# Reading the interface of a minibinder against Rof

The target is Rof, a transcriptional antiterminator from Enterovibrio norvegicus.

Target sequence: MIACDIHDYIEITCLYRIRVALTLKNGQVLDGIGTTTKTESMPSELNNPGLKRELLCFVLTHTPSGTMGRDESVEVDLMDILSMEALEENRHFSRIEF

Starting binder, 76 residues: SRLDELRQRRRRNQRFKRINQRLINYLQQVLETGTAPPPPHVLPATRAELAADLAEAEAILRRVLAEMAEVEAALQ

A model of the two together, with the target as the first chain:
């Protein structure tokens, strides 16, 4: 059975370089383009490698209203994302609710 | 490490292959029959736009397959 899950849409944005607005659980909104995903072991003071998290490497796109004069890259935990909205028309999606 | 990087590339490439193959199958079905269940959130498109999407997905799949071969060779 073939299904498109949330990870598929994240990967599509990276593969096709779709500019998106990510709304995070804390209310923050990030505007930019994902470049890749990666899986990391959660750091632990006791080196417990049993926990993993999945991160989206995300290059921010800023307007002049901010103070950013250069591209900025952040890592976003997929578990922190509430929604992803395409900021450019495309054939894959308009808005994904996590 | 270099080995961990190759393993991550392998997993990412396998996911990209699956996504593009599903997209290709969907586009072929719509173009051939005019009917297929759309993936969620797919916008309407003309036949010409769908054909262009298919060509793009096929080109991307070829590049993904080439990278997969490179990664497998490096893992030997």
């Amino acid at each position: 059975m073939i299904a498109c899950d949330i990870h598929d849409y994240i990967e599509i944005t990276c593969l096709y370089r779709i500019r998106v607005a990510l709304t995070l659980k804390n209310g923050q909104v990030l505007d930019g383009i994902g470049t890749t995903t990666k899986t990391e072991s959660m750091p632990s003071e006791l080196n417990n490698p049993g926990l993993k998290r999945e991160l989206l490497c995300f290059v921010l796109t800023h307007t002049p209203s901010g103070t950013m004069g250069r591209d900025e890259s952040v890592e976003v935990d997929l578990m922190d994302i509430l929604s992803m909205e395409a900021l450019e028309e495309n054939r894959h999606f308009s808005r994904i609710e996590f | 490490s270099r080995l961990d990087e190759l393993r991550q590339r392998r997993r990412r490439n396998q996911r990209f292959k699956r996504i593009n193959q599903r997209l290709i199958n969907y586009l072929q079905q719509v173009l051939e029959t005019g009917t297929a269940p759309p993936p969620p959130h797919v916008l309407p498109a003309t036949r010409a736009e769908l054909a262009a999407d298919l060509a793009e997905a096929e080109a991307i799949l070829r590049r993904v397959l080439a990278e997969m071969a490179e990664v497998e060779a490096a893992l030997q």

The site centers on a Rof helix bearing acidic D8 and E11 alongside nonpolar and aromatic Y9, I12, C14, L15 and Y16. It also includes a strand carrying T35 to T37 and the stretch from R91 to I96. The binder meets it with two helices and their connecting loop.

All structures and binding outcomes here are computed predictions, and none comes from an experiment. Each mutant is built from and compared with the template, meaning the best design so far. Mutations always refer to the binder.

## The connecting loop and second helix

Problem: Loop residue V42 only grazes Rof R91 and H92. Is V42S tolerated without loss of predicted affinity?

Solution: Yes, and predicted affinity even improves. The serine makes no lasting contact with Rof, so local contacts do not explain the gain. Elsewhere, binder R15 gains a hydrogen bond to the backbone of Rof T37 and binder F16 meets Rof C14, while some other contacts disappear. V42S enters the template.

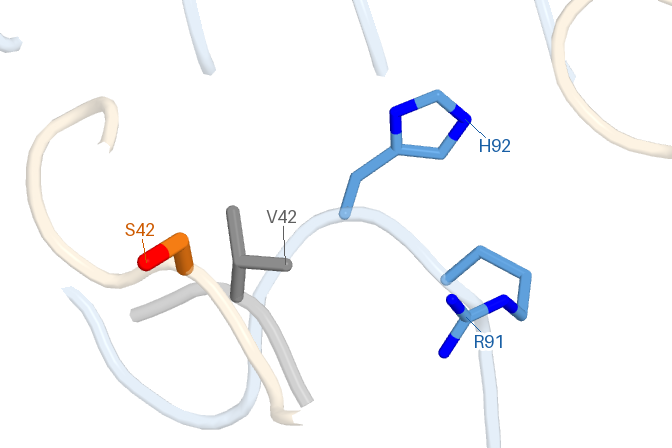
V42S near Rof R91 and H92, with the old side chain gray, the new one orange and target residues blue. Dashes in these pictures mark polar contacts in a single prediction; the text counts only contacts that most of the models share.

Problem: Binder H41, also in the loop, rests against Rof Y9 and I96. Is modelled binding impaired by H41D?

Solution: Yes, it is predicted to suffer severely, and no reliable pose emerges. A short, charged aspartate is probably a poor substitute for a ring between these largely nonpolar neighbors.

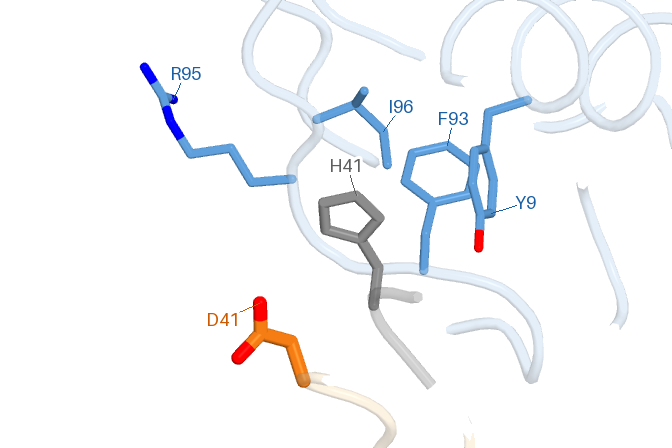
H41D laid onto the template's pose, with Rof Y9, F93, R95 and I96.

Problem: E49, in the binder's second helix, lies against Rof R91. Is E49P expected to bind worse than the template?

Solution: Yes, far worse in the prediction, with no dependable placement on Rof. Proline lacks the backbone hydrogen donor a helix uses, so it may distort this one while also removing an acid near the arginine.

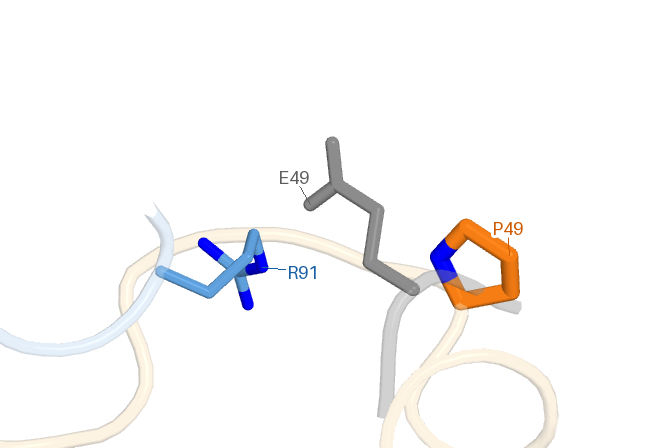
E49P laid onto the template's pose, beside Rof R91.

Problem: Further along that helix, I60 contacts Rof L15 and Y16. Does I60L give tighter, looser or the same predicted binding?

Solution: About the same, as computed. Leucine keeps the contact with Rof Y16 and loses the one with L15, suggesting some freedom in hydrophobic shape here. The template retains isoleucine.

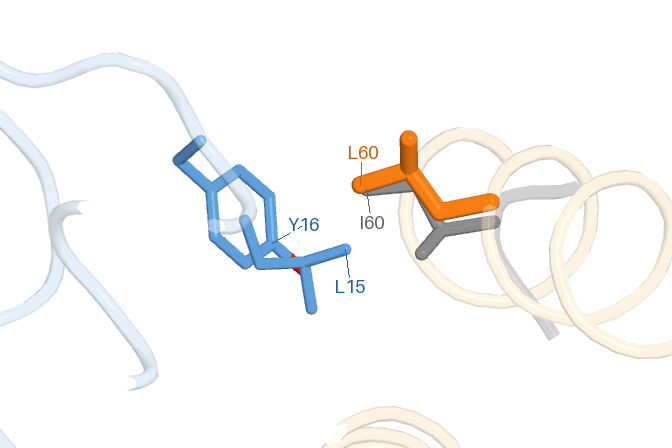
I60L beside Rof L15 and Y16.

Problem: R63, in the same helix, just brushes Rof L15. Is R63W tolerated without loss of predicted affinity?

Solution: Yes, predicted affinity is essentially unchanged. Tryptophan also only brushes that leucine, so its large ring apparently finds little to cover. It is not carried forward.

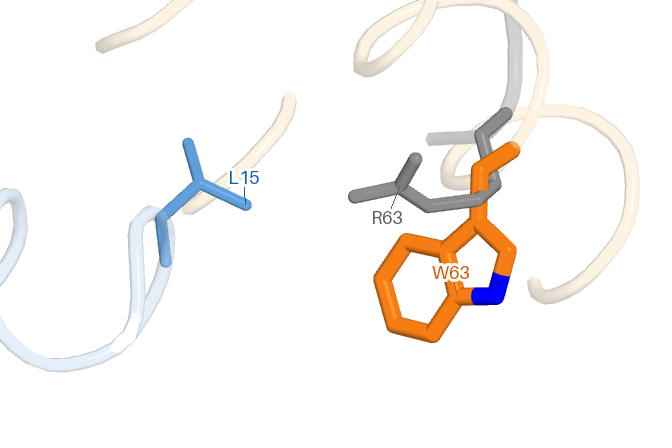
R63W near Rof L15.

Problem: In the binder's loop, the backbone of P40 forms a hydrogen bond with Rof Y9. Does P40F impair computed binding?

Solution: Yes, the predicted loss is large and the pose uncertain. Phenylalanine has the same backbone carbonyl, but proline's rigid ring may be what holds it in position.

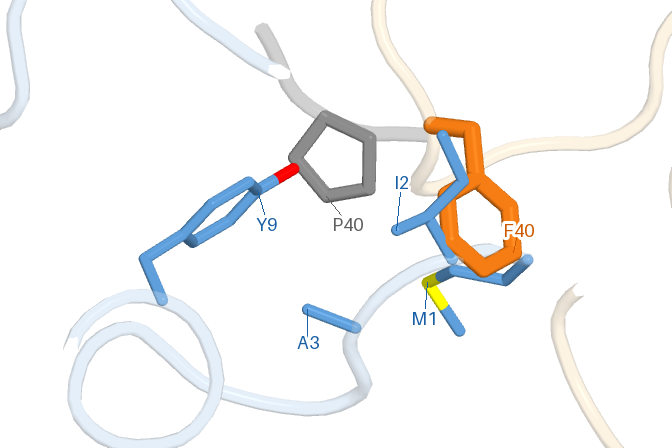
P40F laid onto the template's pose, with Rof M1, I2, A3 and Y9.

## The first helix and the loop's surroundings

Problem: I19, in the binder's first helix, sits against Rof E11 and I12. Is the I19R mutant predicted to bind worse than the template?

Solution: Yes, its predicted binding is much worse, with no trustworthy pose. Despite the acids nearby, a long, charged side chain probably cannot fit where the helices meet.

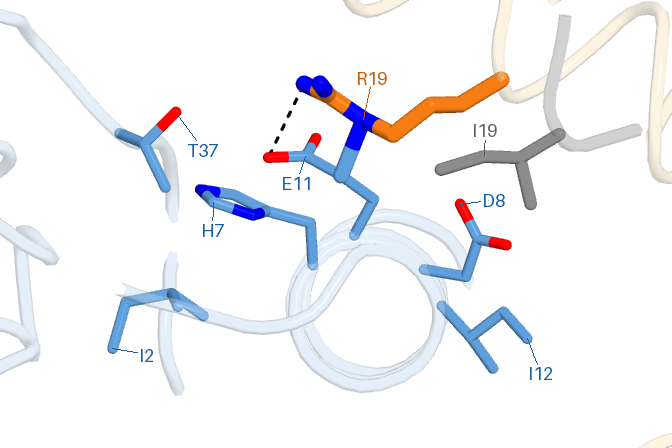
I19R among Rof residues including D8, E11 and I12.

Problem: Binder loop residue P44 hydrogen bonds through its backbone to Rof R91. What is the predicted verdict on P44W: tighter, looser or the same?

Solution: Far looser, by prediction. No clear binding arrangement is found. Exchanging proline for a bulky residue with a freer backbone may alter the loop's shape.

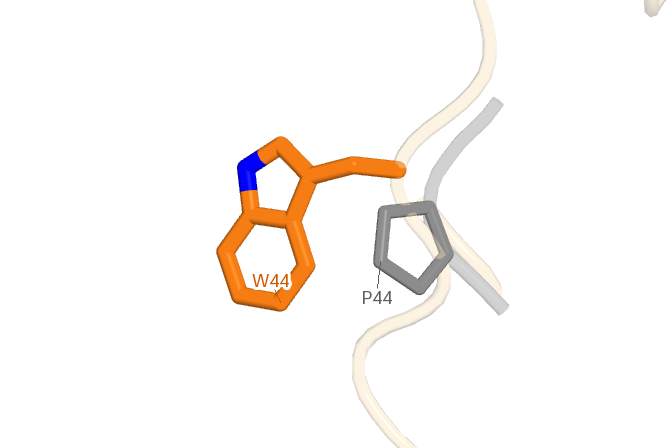
P44W laid onto the template's pose.

Problem: Binder I19 contacts Rof E11 and I12, while L43 in the loop skims Rof N90, R91 and F93. Is I19M+L43W tolerated without loss of predicted affinity?

Solution: No, predicted affinity falls, and the pose is unreliable. Either the longer methionine or the larger tryptophan could crowd the interface, but their effects cannot be separated.

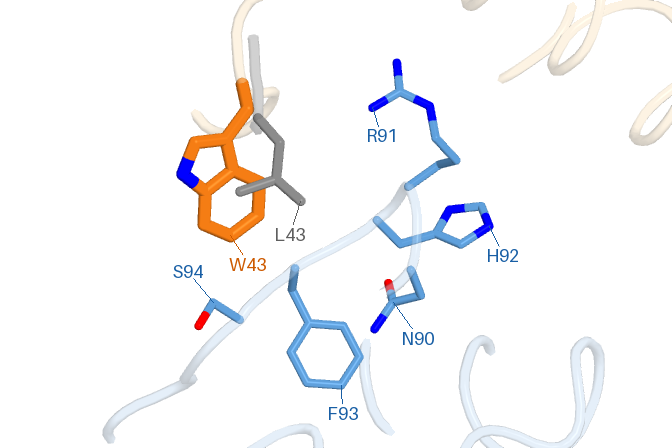
L43W laid onto the template's pose, with Rof N90 through S94.

Problem: Binder L43 makes only glancing contact with Rof N90, R91 and F93. Is modelled binding impaired by L43S alone?

Solution: Yes, it is predicted to weaken, and no convincing pose results. Such faint contacts explain little, though a polar hydroxyl here might disturb the loop.

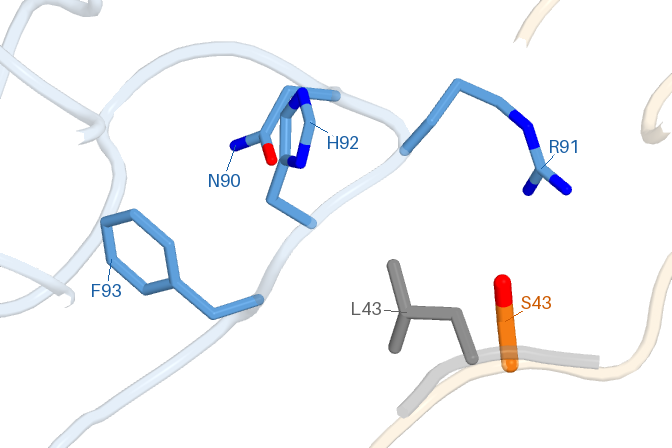
L43S laid onto the template's pose, with Rof N90 through F93.

Problem: Q8, early in the first helix, hardly reaches Rof K38. Is Q8K expected to bind worse than the template?

Solution: No, the predictions are comparable. The new lysine has no persistent partner and can presumably turn toward solvent, away from the like charge. The template keeps glutamine.

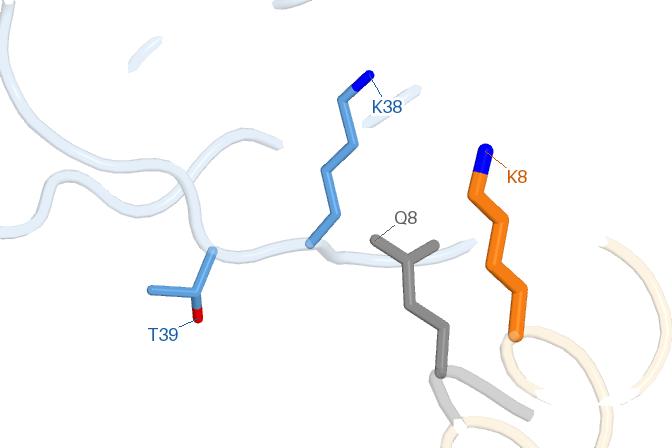
Q8K near Rof K38 and T39.

Problem: F16, in the first helix, covers Rof C14 and L15, and the backbone of binder P44 bonds to Rof R91. Is predicted binding tighter, looser or the same with F16L+P44N?

Solution: Much looser, as modelled, with no settled pose. Reduced aromatic packing, a more flexible loop or both could be responsible.

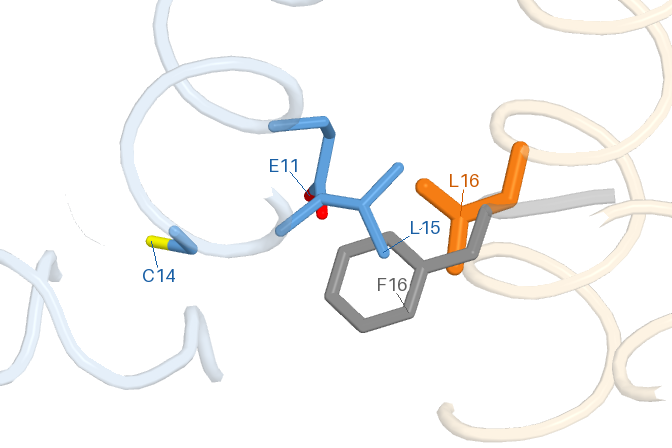
F16L beside Rof E11, C14 and L15.

Problem: Binder L43 lightly touches Rof N90, R91 and F93, while L50 in the second helix has no stable target contact. Is L43A+L50H tolerated without loss of predicted affinity?

Solution: Yes, and predicted affinity rises. Alanine just grazes Rof R91, and histidine finds no regular partner. Binder R15 loses its bond to the backbone of Rof T37, and binder P39 leaves Rof I2, so contacts do not account for the gain. Neither mutation can be credited alone, and both join V42S in the template.

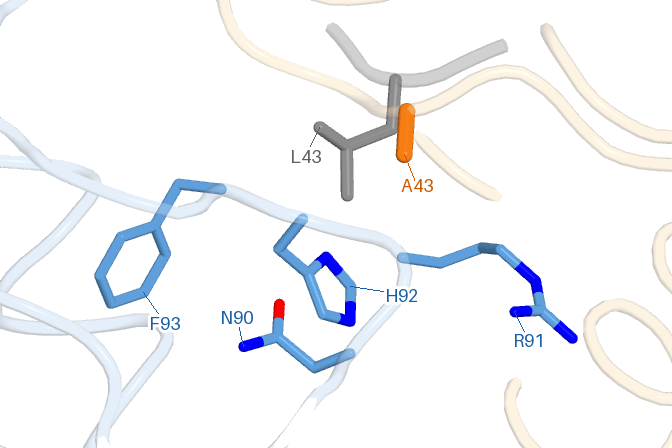
L43A near Rof N90 through F93.

Problem: L23, in the first helix, brushes Rof Y16 and H92, while binder E49 now lies against Rof R91 and forms a salt bridge with it. Does L23S+E49A impair computed binding?

Solution: Yes, predicted binding drops sharply, leaving the pose in doubt. Losing the salt bridge may matter, as may placing a polar serine beside aromatic residues, but neither change is isolated.

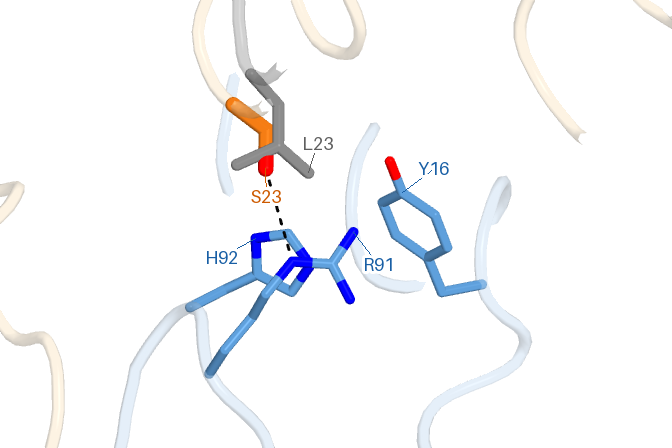
L23S near Rof Y16, R91 and H92.

## The first helix against Rof's helix and strand

Problem: In the current template, I19 presses against Rof D8, E11 and I12. Is I19A predicted to bind worse?

Solution: No, it is predicted to bind far better. Alanine touches the same residues, and binder R15 gains hydrogen bonds to Rof T36 and the T37 backbone, although binder F16 loses contact with Rof E11. A small side chain may let the helices settle together, consistent with the losses in mutants carrying arginine or methionine here. I19A joins the template.

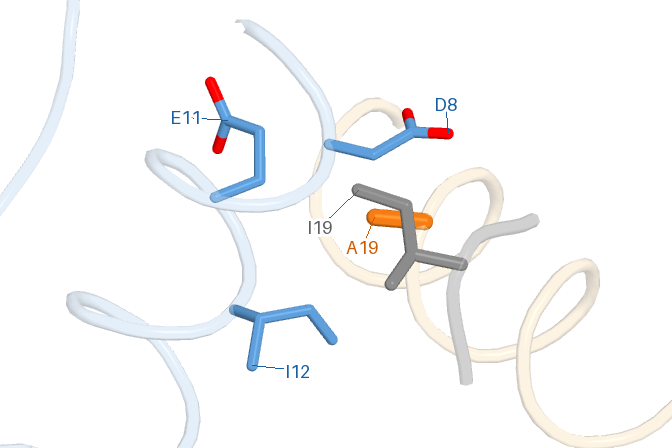
I19A against Rof D8, E11 and I12.

Problem: One helical turn away, binder R22 forms a salt bridge with Rof D8. What is the computed verdict on R22K: tighter, looser or the same?

Solution: Predicted binding is about the same. Lysine preserves the bridge and lies against the aspartate, suggesting that either positive side chain serves. Arginine stays in the template.

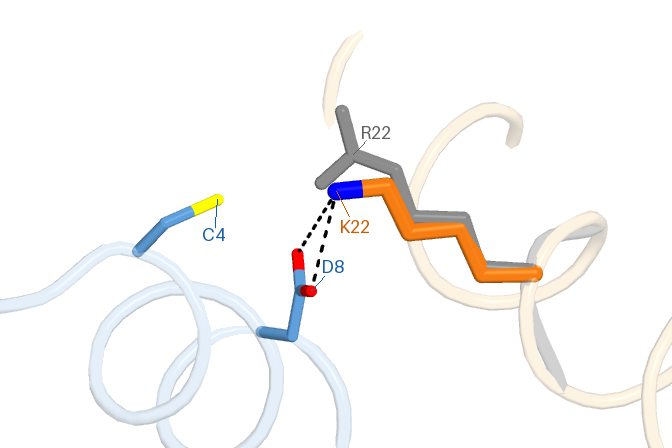
R22K beside Rof C4 and D8.

Problem: The ring of binder F16 rests on Rof C14 and L15. Is F16Y tolerated without loss of predicted affinity?

Solution: No, predicted affinity falls steeply. The pose shifts, and the tyrosine contacts Rof E11 and L15. Binder R12 leaves Rof T36, and binder R15 loses its bonds to T36 and the T37 backbone. New contacts, including a salt bridge from binder R18 to Rof D8, apparently cannot compensate. The added hydroxyl probably fits poorly in this nonpolar patch.

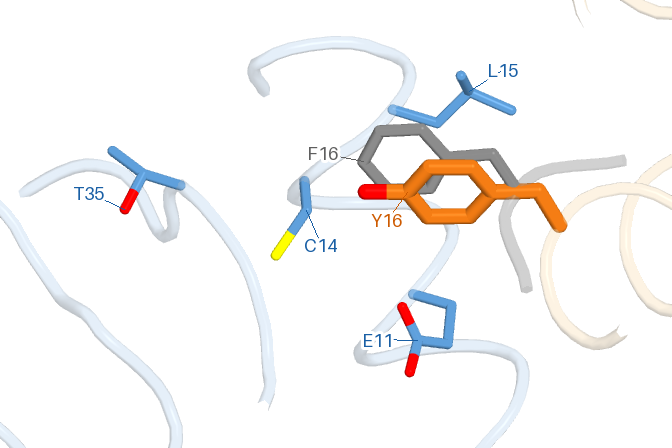
F16Y with Rof E11, C14, L15 and T35.

Problem: R12, in the first helix, leans on Rof T36. Is modelled binding impaired by R12M?

Solution: Yes, it is predicted to weaken. Methionine only skims Rof T36 and T37, and binder R15 loses its hydrogen bonds to both, gaining a salt bridge to Rof E54. Binder Q8 picks up contacts with Rof K38 and T39, but these seem a poor exchange for the hold on the threonines.

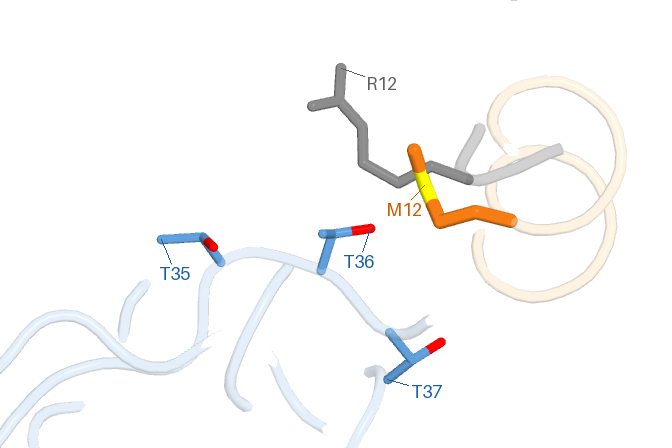
R12M beside Rof T35, T36 and T37.

Problem: Binder R15 forms a salt bridge with Rof E11 and hydrogen bonds with T36 and T37. On the same binder helix, N20 touches Rof L15 and hydrogen bonds to Rof Y16. Is R15H+N20I expected to bind worse than the template?

Solution: Yes, far worse by prediction. Histidine touches Rof E11 and isoleucine touches Rof Y16, but the polar bonds at both positions are gone, and binder A19 loses Rof I12. The missing bonds are a likely cause, though each mutation's share is unknown.

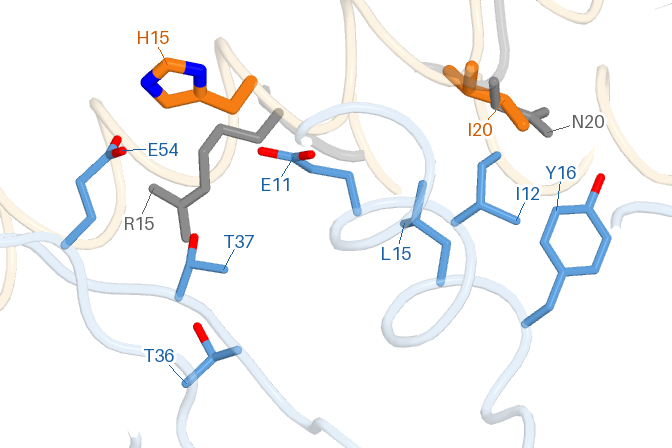
R15H+N20I with Rof residues including E11, L15, Y16, T36 and T37.

## The whole interface

The best design in the series carries I19A+V42S+L43A+L50H. It is predicted to bind far better than the start, and its interface is modelled with confidence.

Final sequence: SRLDELRQRRRRNQRFKRANQRLINYLQQVLETGTAPPPPHSAPATRAEHAADLAEAEAILRRVLAEMAEVEAALQ

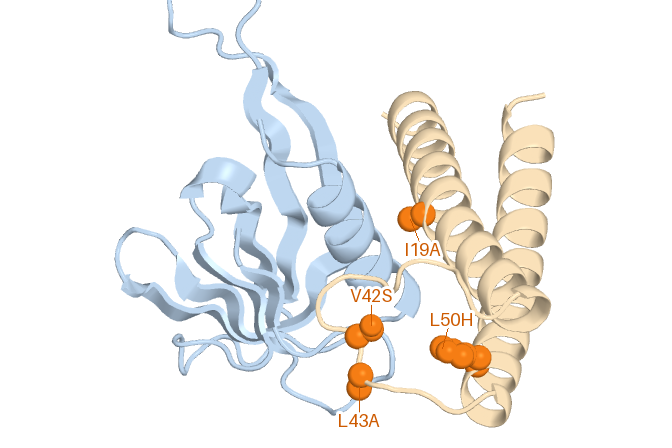
The final complex, with Rof pale blue, the binder pale orange and side chains that differ from the start as orange spheres.

The predictions favor a first helix that fits closely against Rof's helix, with small alanine at binder position 19 and phenylalanine at 16 over Rof C14 and L15. Around that center they favor arginines at 12 and 15 facing the threonine strand, the latter also pairing with Rof E11. Asparagine at 20 supplies a hydrogen bond to Rof Y16, and arginine or lysine at 22 pairs with Rof D8.

In the binder's loop, the predictions favor prolines at 40 and 44, histidine at 41, serine at 42, and alanine at 43 together with histidine at 50 in the second helix. That helix offers acidic E49 and D53 to Rof R91, and E56 plus isoleucine or leucine at 60 to Rof Y16, although positions 53 and 56 are never varied. Peripheral binder positions 8 and 63 appear more forgiving.

The predictions argue against a long side chain at 19, a hydroxyl at 16 or 43, aspartate at 41, proline at 49, bulky replacements for the prolines at 40 and 44, and removal of the polar groups that reach Rof's threonine strand.